Client: The target is sorting nexin-3 from Protostomia: MTTPTATARISSKKQTLEDAYSPPANFLEIDVSDPQTHGVAKKRYTDYEVRMKTNLPVFKLKESGVRRRYSDFEWLRNELERDSKIVVPPLPGKAFKRQLPFRGDDGIFEDEFIEDRRKGLEQFVNKVAGHPLAQNEKCLHMFLQEPVIDKNYVPGKIRTT

The starting minibinder is: QSRRVRIIFWNPKGRQYTVYLLLDENDKVEKVESFEGFEVPKGVSKEEAIEILAKRIKELYKQ

Backbone model:
């Protein structure tokens, strides 16, 4: 026997007239977490989990989780600069050489670098995804929702059929 | 271990509100940061905090 009822806390409040017919405020949450380094030697790269949770109608998925590396964020920034009217925020730098006296190639795999980059990438994607013009761009939706980005997509705005 | 999460809300007229939640290792809210001074009870889950804030921000439409 399956009980259709959610817990009292989750299912409550549907009976109050105005609350039952008045949706809550829209929200958008995006975080960048769980750095993972893959591959060996010169083929090493780090990716991150990009999680989205939202009730905005423009997004097909209300919850998503995809893995993205730095070059995917560069792709998104470049697509927005090309196709949108927004001033796209900067990405964190590709390397830390100018802020630290020196780092070898392995410096980009140090925990400190990975965490600093994570913070900057999270700031970048939140600023972009919070912009109403960016929310209409196919590239943003692909970046947040598609497991694999098809970089040969047809650029343009999101449309509902 | 603690992390800072940015959440954007929109009231019914489309006005945008940015809120940061500082979460502990168990994703429970330690602190809320916002220009407006929004608050939630300490120790609620992230999901509970979003529900509380969304209800409050929905009501800002009347102002």
């Amino acid at each position: 026997m399956t009980t259709p009822t959610a817990t009292a806390r989750i299912s409550s409040k549907k009976q109050t007239l105005e609350d039952a017919y008045s949706p809550p405020a829209n929200f958008l949450e995006i975080d960048v977490s769980d750095p993972q380094t893959h591959g060996v030697a010169k083929k090493r790269y780090t990716d991150y989990e990009v999680r989205m949770k939202t009730n905005l109608p423009v997004f097909k998925l209300k919850e998503s989780g995809v893995r993205r590396r730095y070059s995917d964020f560069e792709w998104l920034r470049n697509e927005l600069e090309r196709d949108s009217k927004i001033v796209v925020p900067p990405l964190p730098g590709k390397a830390f050489k100018r802020q630290l006296p020196f780092r070898g190639d392995d410096g980009i795999f140090e925990d400190e670098f990975i965490e600093d980059r994570r913070k900057g990438l999270e700031q970048f994607v939140n600023k972009v995804a919070g912009h109403p013009l960016a929310q209409n761009e196919k590239c943003l939706h692909m970046f947040l929702q598609e497991p694999v980005i098809d970089k040969n997509y047809v650029p343009g705005k999101i449309r509902t059929t | 271990q603690s992390r800072r999460v940015r959440i954007i809300f929109w009231n019914p007229k489309g006005r945008q509100y940015t809120v940061y939640l500082l979460l502990d290792e168990n994703d429970k809210v330690e602190k809320v940061e916002s220009f407006e001074g929004f608050e939630v009870p300490k120790g609620v889950s992230k999901e509970e905090a979003i529900e509380i804030l969304a209800k409050r921000i929905k009501e800002l439409y009347k102002q």

Consultant: Nothing here has been assayed; all structures and binding effects are computed predictions.

Client: Might you tell me whether swapping the binder's arginine 4 to tryptophan and isoleucine 8 to arginine weakens binding?

Consultant: Yes, predicted binding is far weaker, with no reliable docking. On the binder's first strand, Arg4 only grazes target Glu122, while Ile8 hydrogen-bonds backbone to backbone with target Leu28 and rests on Gly130. A long, charged arginine may fit poorly there, but either swap could be responsible.

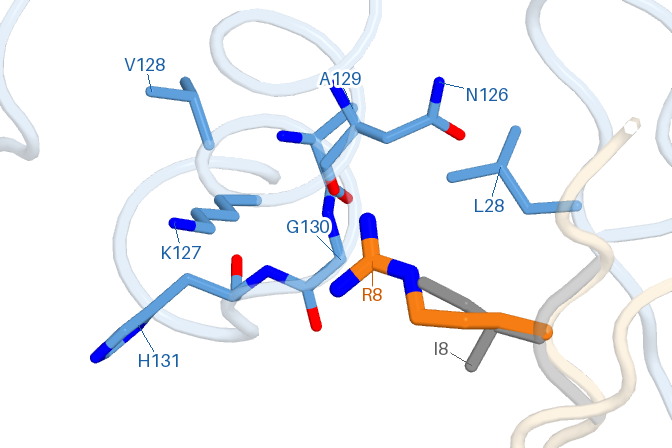
Isoleucine 8 to arginine, overlaid on the earlier pose near Leu28 and Gly130, with the old side chain gray, the new orange and target residues blue. The close-ups each come from a single predicted structure, whose polar contacts are dashed; a bond that most other predictions lack is treated as absent in the text.

Client: If the reference, our best design so far, acquires isoleucine 8 to leucine and glutamate 47 to aspartate, which way does binding move?

Consultant: Upward, by prediction, so this becomes the reference. Leu8 keeps the backbone bond but leaves Gly130, whose backbone now bonds to binder Gln16. Asp47, on the binder's helix, preserves the salt bridge to target Lys53, while binder Arg3 loses its bridge to Asp31. Neither swap can take sole credit.

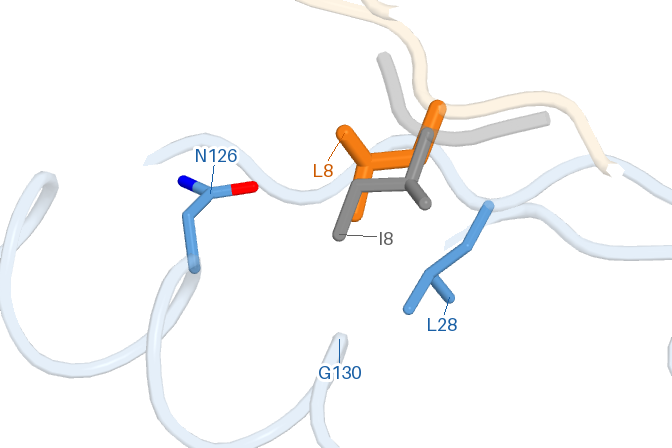
Isoleucine 8 to leucine, beside target Leu28, Asn126 and Gly130.

Client: Would I regret ordering alanine 54 to leucine?

Consultant: No, modelled binding improves, and we keep it. Ala54, in the helix, contacts only target Ala25. Leucine gives up a backbone bond there but reaches Asn26 and Phe27 too, probably filling space against the aromatic ring. Binder Pro12 and Tyr61 also settle onto target Pro23, though Lys58 loses contacts.

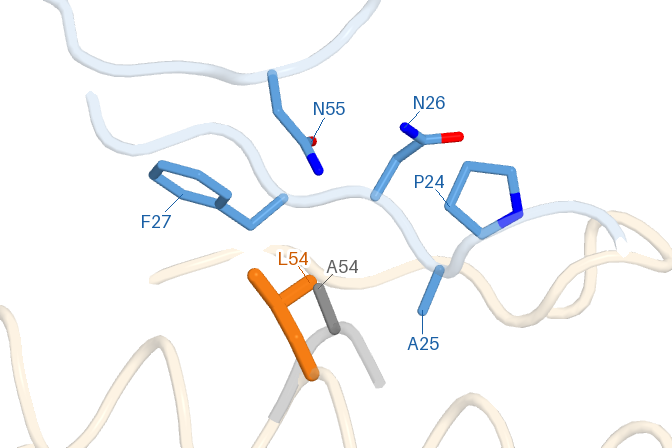
Alanine 54 to leucine, with target Ala25, Asn26 and Phe27.

Client: How does leucine 8 to phenylalanine with leucine 54 to lysine look?

Consultant: Very poor: predicted binding collapses, leaving no dependable pose. Lysine would put a charge where Leu54 meets target Ala25 and Phe27, a plausible cause, though the ring at binder position 8 is not tested separately.

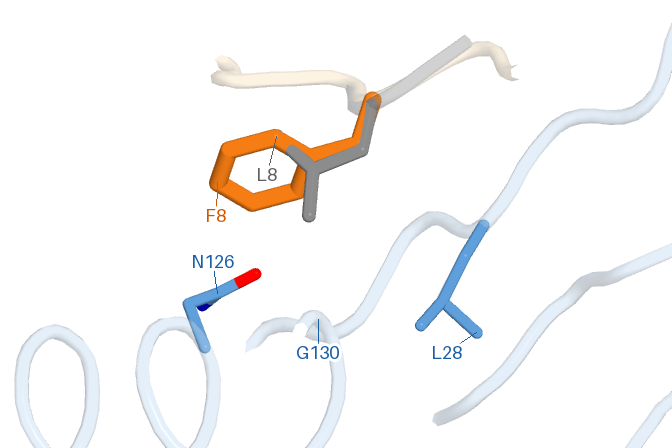
Leucine 8 to phenylalanine, overlaid on the earlier pose near target Leu28, Asn126 and Gly130.

Client: Do arginine 6 to leucine and lysine 46 to histidine make a weaker binder?

Consultant: Yes, far weaker in the model, which cannot place the binder reliably. Arg6 on the first strand brushes target Glu29 and Asn126, and Lys46 on the helix forms a salt bridge with Glu29. Removing both positive charges near that glutamate may be too much.

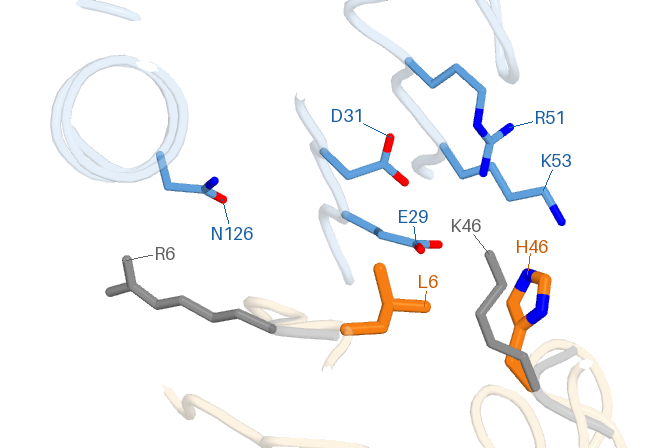
Arginine 6 to leucine and lysine 46 to histidine, overlaid on the earlier pose near target Glu29 and Asn126.

Client: Suppose the reference acquires glutamate 25 to lysine. Where does binding go?

Consultant: Probably nowhere; the prediction stays flat, and the reference stands. This binder loop position makes no lasting target contact with either charge, though binder Val5 slips off Glu29.

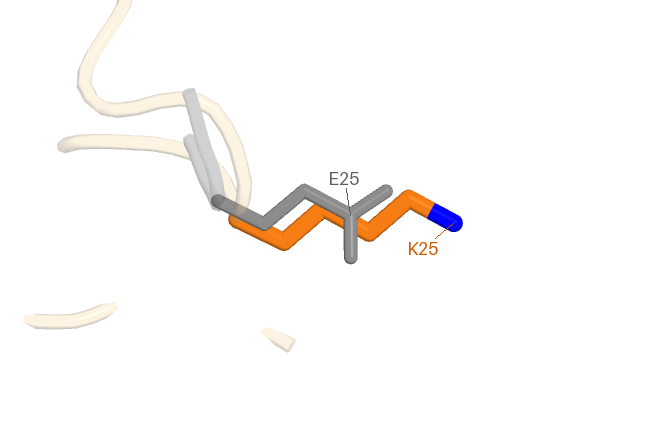
Glutamate 25 to lysine, with no target residue close enough to draw.

Client: Is isoleucine 57 to alanine something I'd regret?

Consultant: Probably; computed binding gets much worse. Ile57 on the helix presses against target Ala25, which alanine scarcely reaches. That small nonpolar contact seems to need a larger side chain.

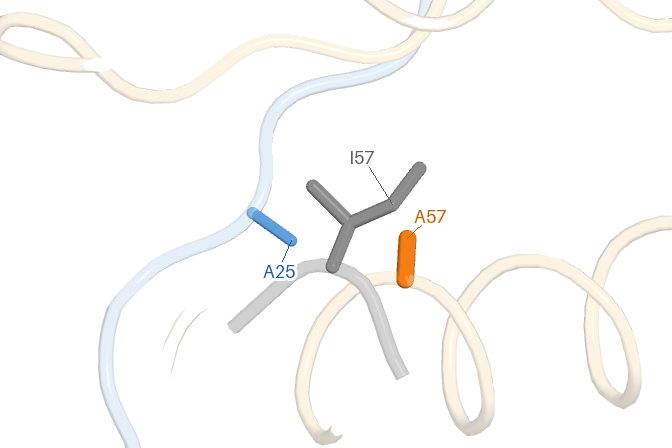
Isoleucine 57 to alanine, opposite target Ala25.

Client: How about lysine 46 to isoleucine with leucine 54 to isoleucine?

Consultant: Predicted binding deteriorates sharply, with no trustworthy pose. Ile46 cannot form the salt bridge to target Glu29, and Ile54, branching nearer the backbone, may fit against Phe27 less well than leucine. Either could matter.

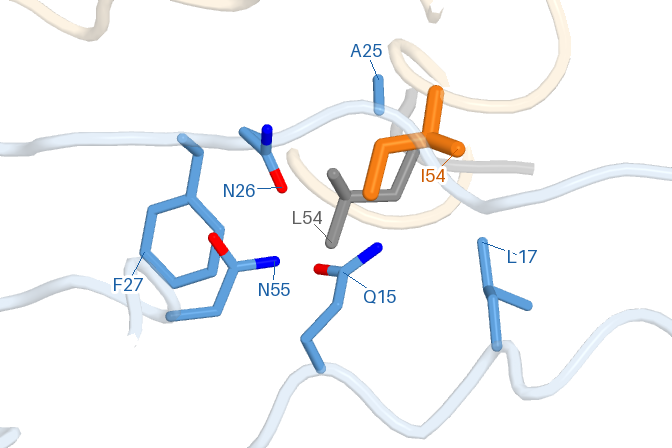
Leucine 54 to isoleucine, near target Ala25, Asn26 and Phe27.

Client: I wonder whether lysine 55 to glutamine and lysine 58 to histidine weaken binding.

Consultant: Not weaker, just equivalent in the prediction, so neither is kept. Helix position 55 has no stable target contact either way. Lys58 only skims the target, whereas His58 hydrogen-bonds to Ser22 and the Pro23 backbone and lies against Pro24. Binder Tyr61 loses Pro23, perhaps offsetting that.

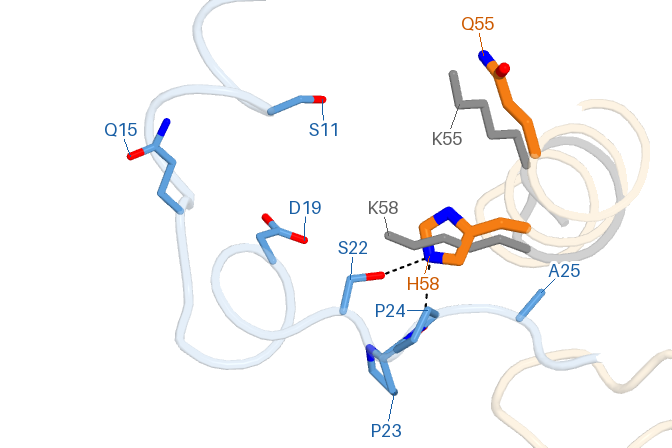
Lysine 58 to histidine and lysine 55 to glutamine, near target Ser22, Pro23 and Pro24.

Client: With isoleucine 7 to tyrosine and aspartate 47 to leucine, which way would binding move?

Consultant: Steeply downward, most likely; no convincing complex is predicted. Binder Ile7 nestles against target Phe27 and Glu29, where tyrosine may be too bulky, and Leu47 forfeits the salt bridge to Lys53. The effects can't be separated.

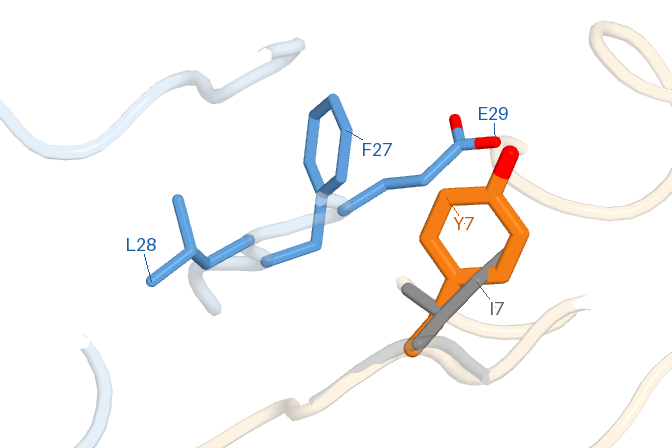
Isoleucine 7 to tyrosine, overlaid on the earlier pose beside target Phe27, Leu28 and Glu29.

Client: Would I regret leucine 8 to valine with tryptophan 10 to leucine?

Consultant: Probably; modelled binding gets worse. Both strand positions keep their backbone bonds, but Trp10 spans target Asn26, Phe27, Leu28, Leu56 and Gly130, while Leu10 touches only Asn26. Binder Ile57 and Tyr61 lose contacts too. Uncovering that largely nonpolar patch is the likely cost, though valine may contribute.

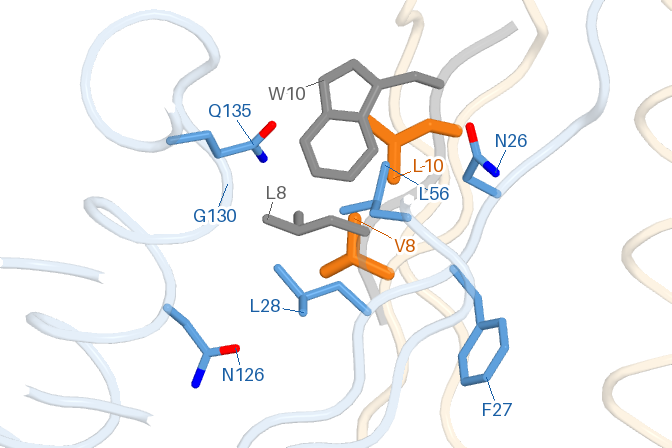
Tryptophan 10 to leucine and leucine 8 to valine, with target Asn26, Phe27, Leu28 and Leu56.

Client: How does lysine 46 to histidine look alone?

Consultant: Unremarkable, with predicted binding unchanged, so lysine stays. A hydrogen bond to target Glu29 replaces the salt bridge, and lysine's charge no longer sits near target Arg51. This swap alone therefore doesn't explain the earlier collapse alongside Leu6.

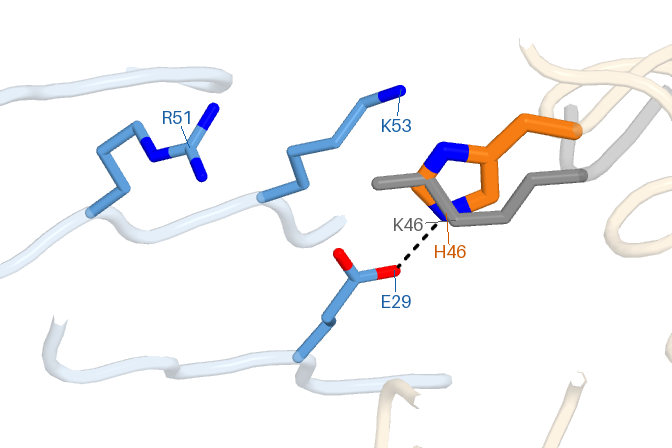
Lysine 46 to histidine, among target Glu29, Arg51 and Lys53.

Client: Does isoleucine 57 to valine make a weaker binder?

Consultant: No, an equivalent one by prediction, and the reference stands. Unlike alanine, valine still sits against target Ala25, which apparently suffices.

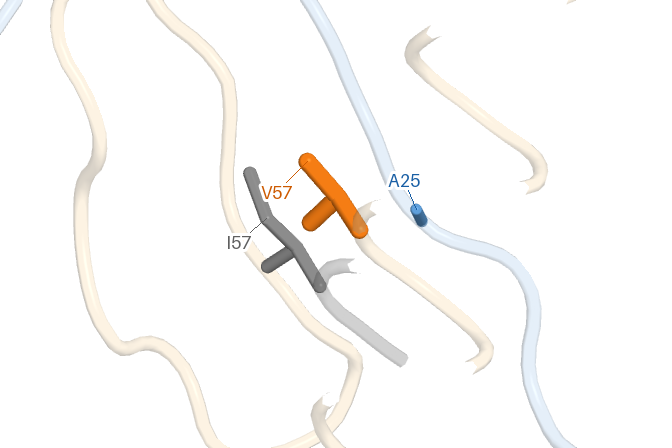
Isoleucine 57 to valine, opposite target Ala25.

Client: And if the reference acquires arginine 15 to lysine?

Consultant: Expected binding stays flat, so we leave it out. Neither side chain, on the binder's second strand, engages the target steadily.

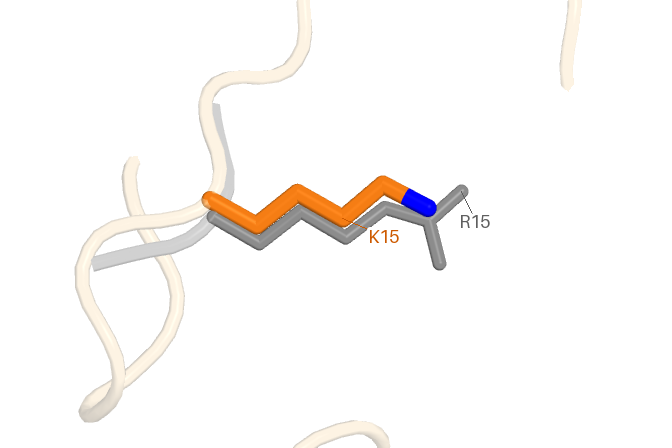
Arginine 15 to lysine, with no target residue near enough to show.

Client: Is valine 5 to threonine an order I'd regret?

Consultant: Probably; predicted binding drops a long way. Val5 on the first strand leans on target Glu29, but threonine hardly meets it, the binder shifts, and Trp10 loses target Phe27. The shapes are similar, so the polar hydroxyl may be what disturbs the seating.

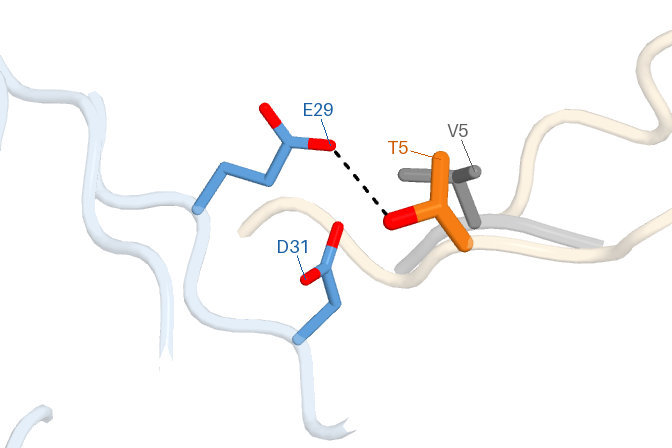
Valine 5 to threonine, near target Glu29 and Asp31.

Client: How does arginine 6 to leucine with leucine 8 to tryptophan look?

Consultant: Promising: computed binding improves, making this the reference. Leu6 lies against target Asn126, which arginine only brushed. Trp8 keeps the backbone bond to Leu28, adds packing against Leu28, Asn126 and Gly130, and hydrogen-bonds to the Asn126 backbone. Its broad ring appears to bridge the target's strand and helix, though the gain belongs to the pair.

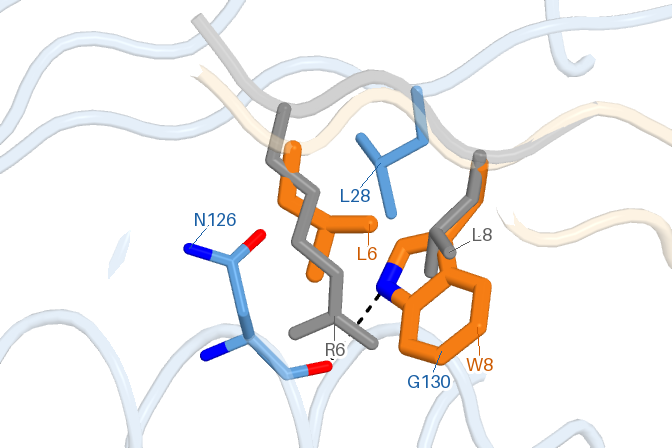
Leucine 8 to tryptophan and arginine 6 to leucine, against target Leu28, Asn126 and Gly130.

Client: Might lysine 46 to glutamate with leucine 54 to alanine weaken binding?

Consultant: Yes, greatly, and the predicted pose becomes unreliable. Glu46 would face target Glu29 with a like charge, while Ala54 would surrender the packing on Asn26 and Phe27. The starting design docks with Ala54, so repulsion is the likelier cause, though unproven.

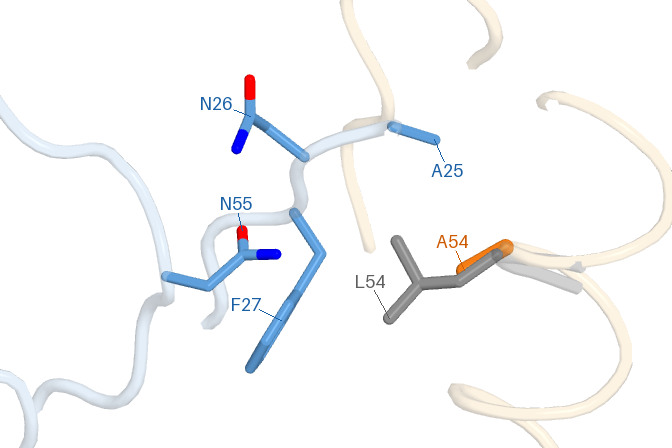
Leucine 54 to alanine, overlaid on the earlier pose near target Ala25, Asn26 and Phe27.

Client: Where would tryptophan 8 to leucine... rather, first, proline 12 to methionine send binding?

Consultant: Far downward, in the model. Both residues in this binder loop touch target Pro23, so the contacts don't explain it. Proline's rigidity may hold the loop in shape.

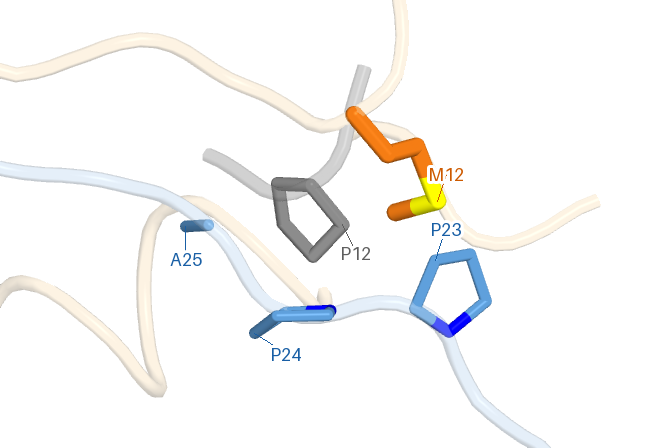
Proline 12 to methionine, beside target Pro23, Pro24 and Ala25.

Client: Would I regret tryptophan 8 to leucine with isoleucine 50 to leucine?

Consultant: Probably; predicted binding is far worse, with no credible docking. The tryptophan's grip on target Asn126 and Gly130 goes, and Leu50 may alter the helix's fit against Phe27. Both variants pairing Leu6 with Leu8 fail to dock, so Leu6 may depend on Trp8, but each carries another swap.

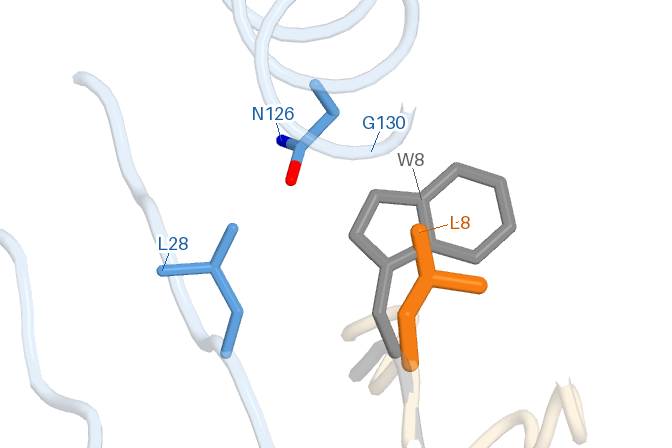
Tryptophan 8 to leucine, overlaid on the earlier pose near target Leu28, Asn126 and Gly130.

Client: Which design comes out best overall?

Consultant: The one carrying Leu6, Trp8, Asp47 and Leu54, predicted to bind far better than the start: QSRRVLIWFWNPKGRQYTVYLLLDENDKVEKVESFEGFEVPKGVSKDEAIEILLKRIKELYKQ

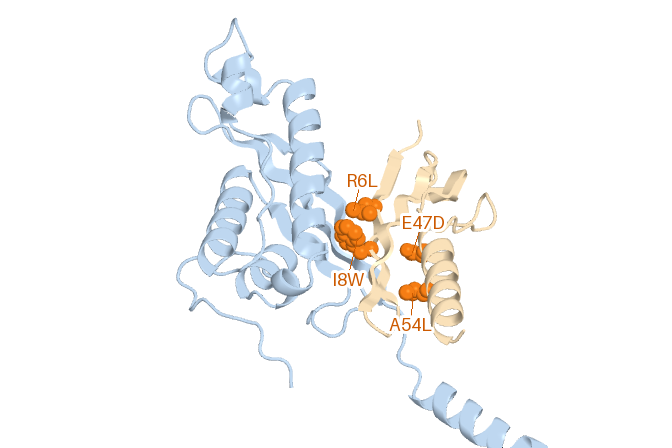
The final complex, target pale blue and binder pale orange, with side chains that differ from the start as orange spheres.

Client: What does this target want from a binder?

Consultant: The predictions favor a strand that pairs backbones with target Asn26 and Leu28, carrying tryptophans at binder positions 8 and 10 to cover Leu28, Gly130 and their surroundings. Leu6 suits target Asn126 when Trp8 accompanies it. Binder Ile7, Phe9, Ile50 and Leu54 give target Phe27 nonpolar partners, and isoleucine or valine at 57 covers Ala25. At the edges, the models favor lysine or histidine at 46 facing target Glu29, and an acidic residue at 47 facing Lys53.

They disfavor threonine for binder Val5, methionine for Pro12 and alanine for Ile57. Less certainly, since these come from paired swaps, avoid shrinking either tryptophan, enlarging Ile7, or placing a charge at 54 or an acid at 46.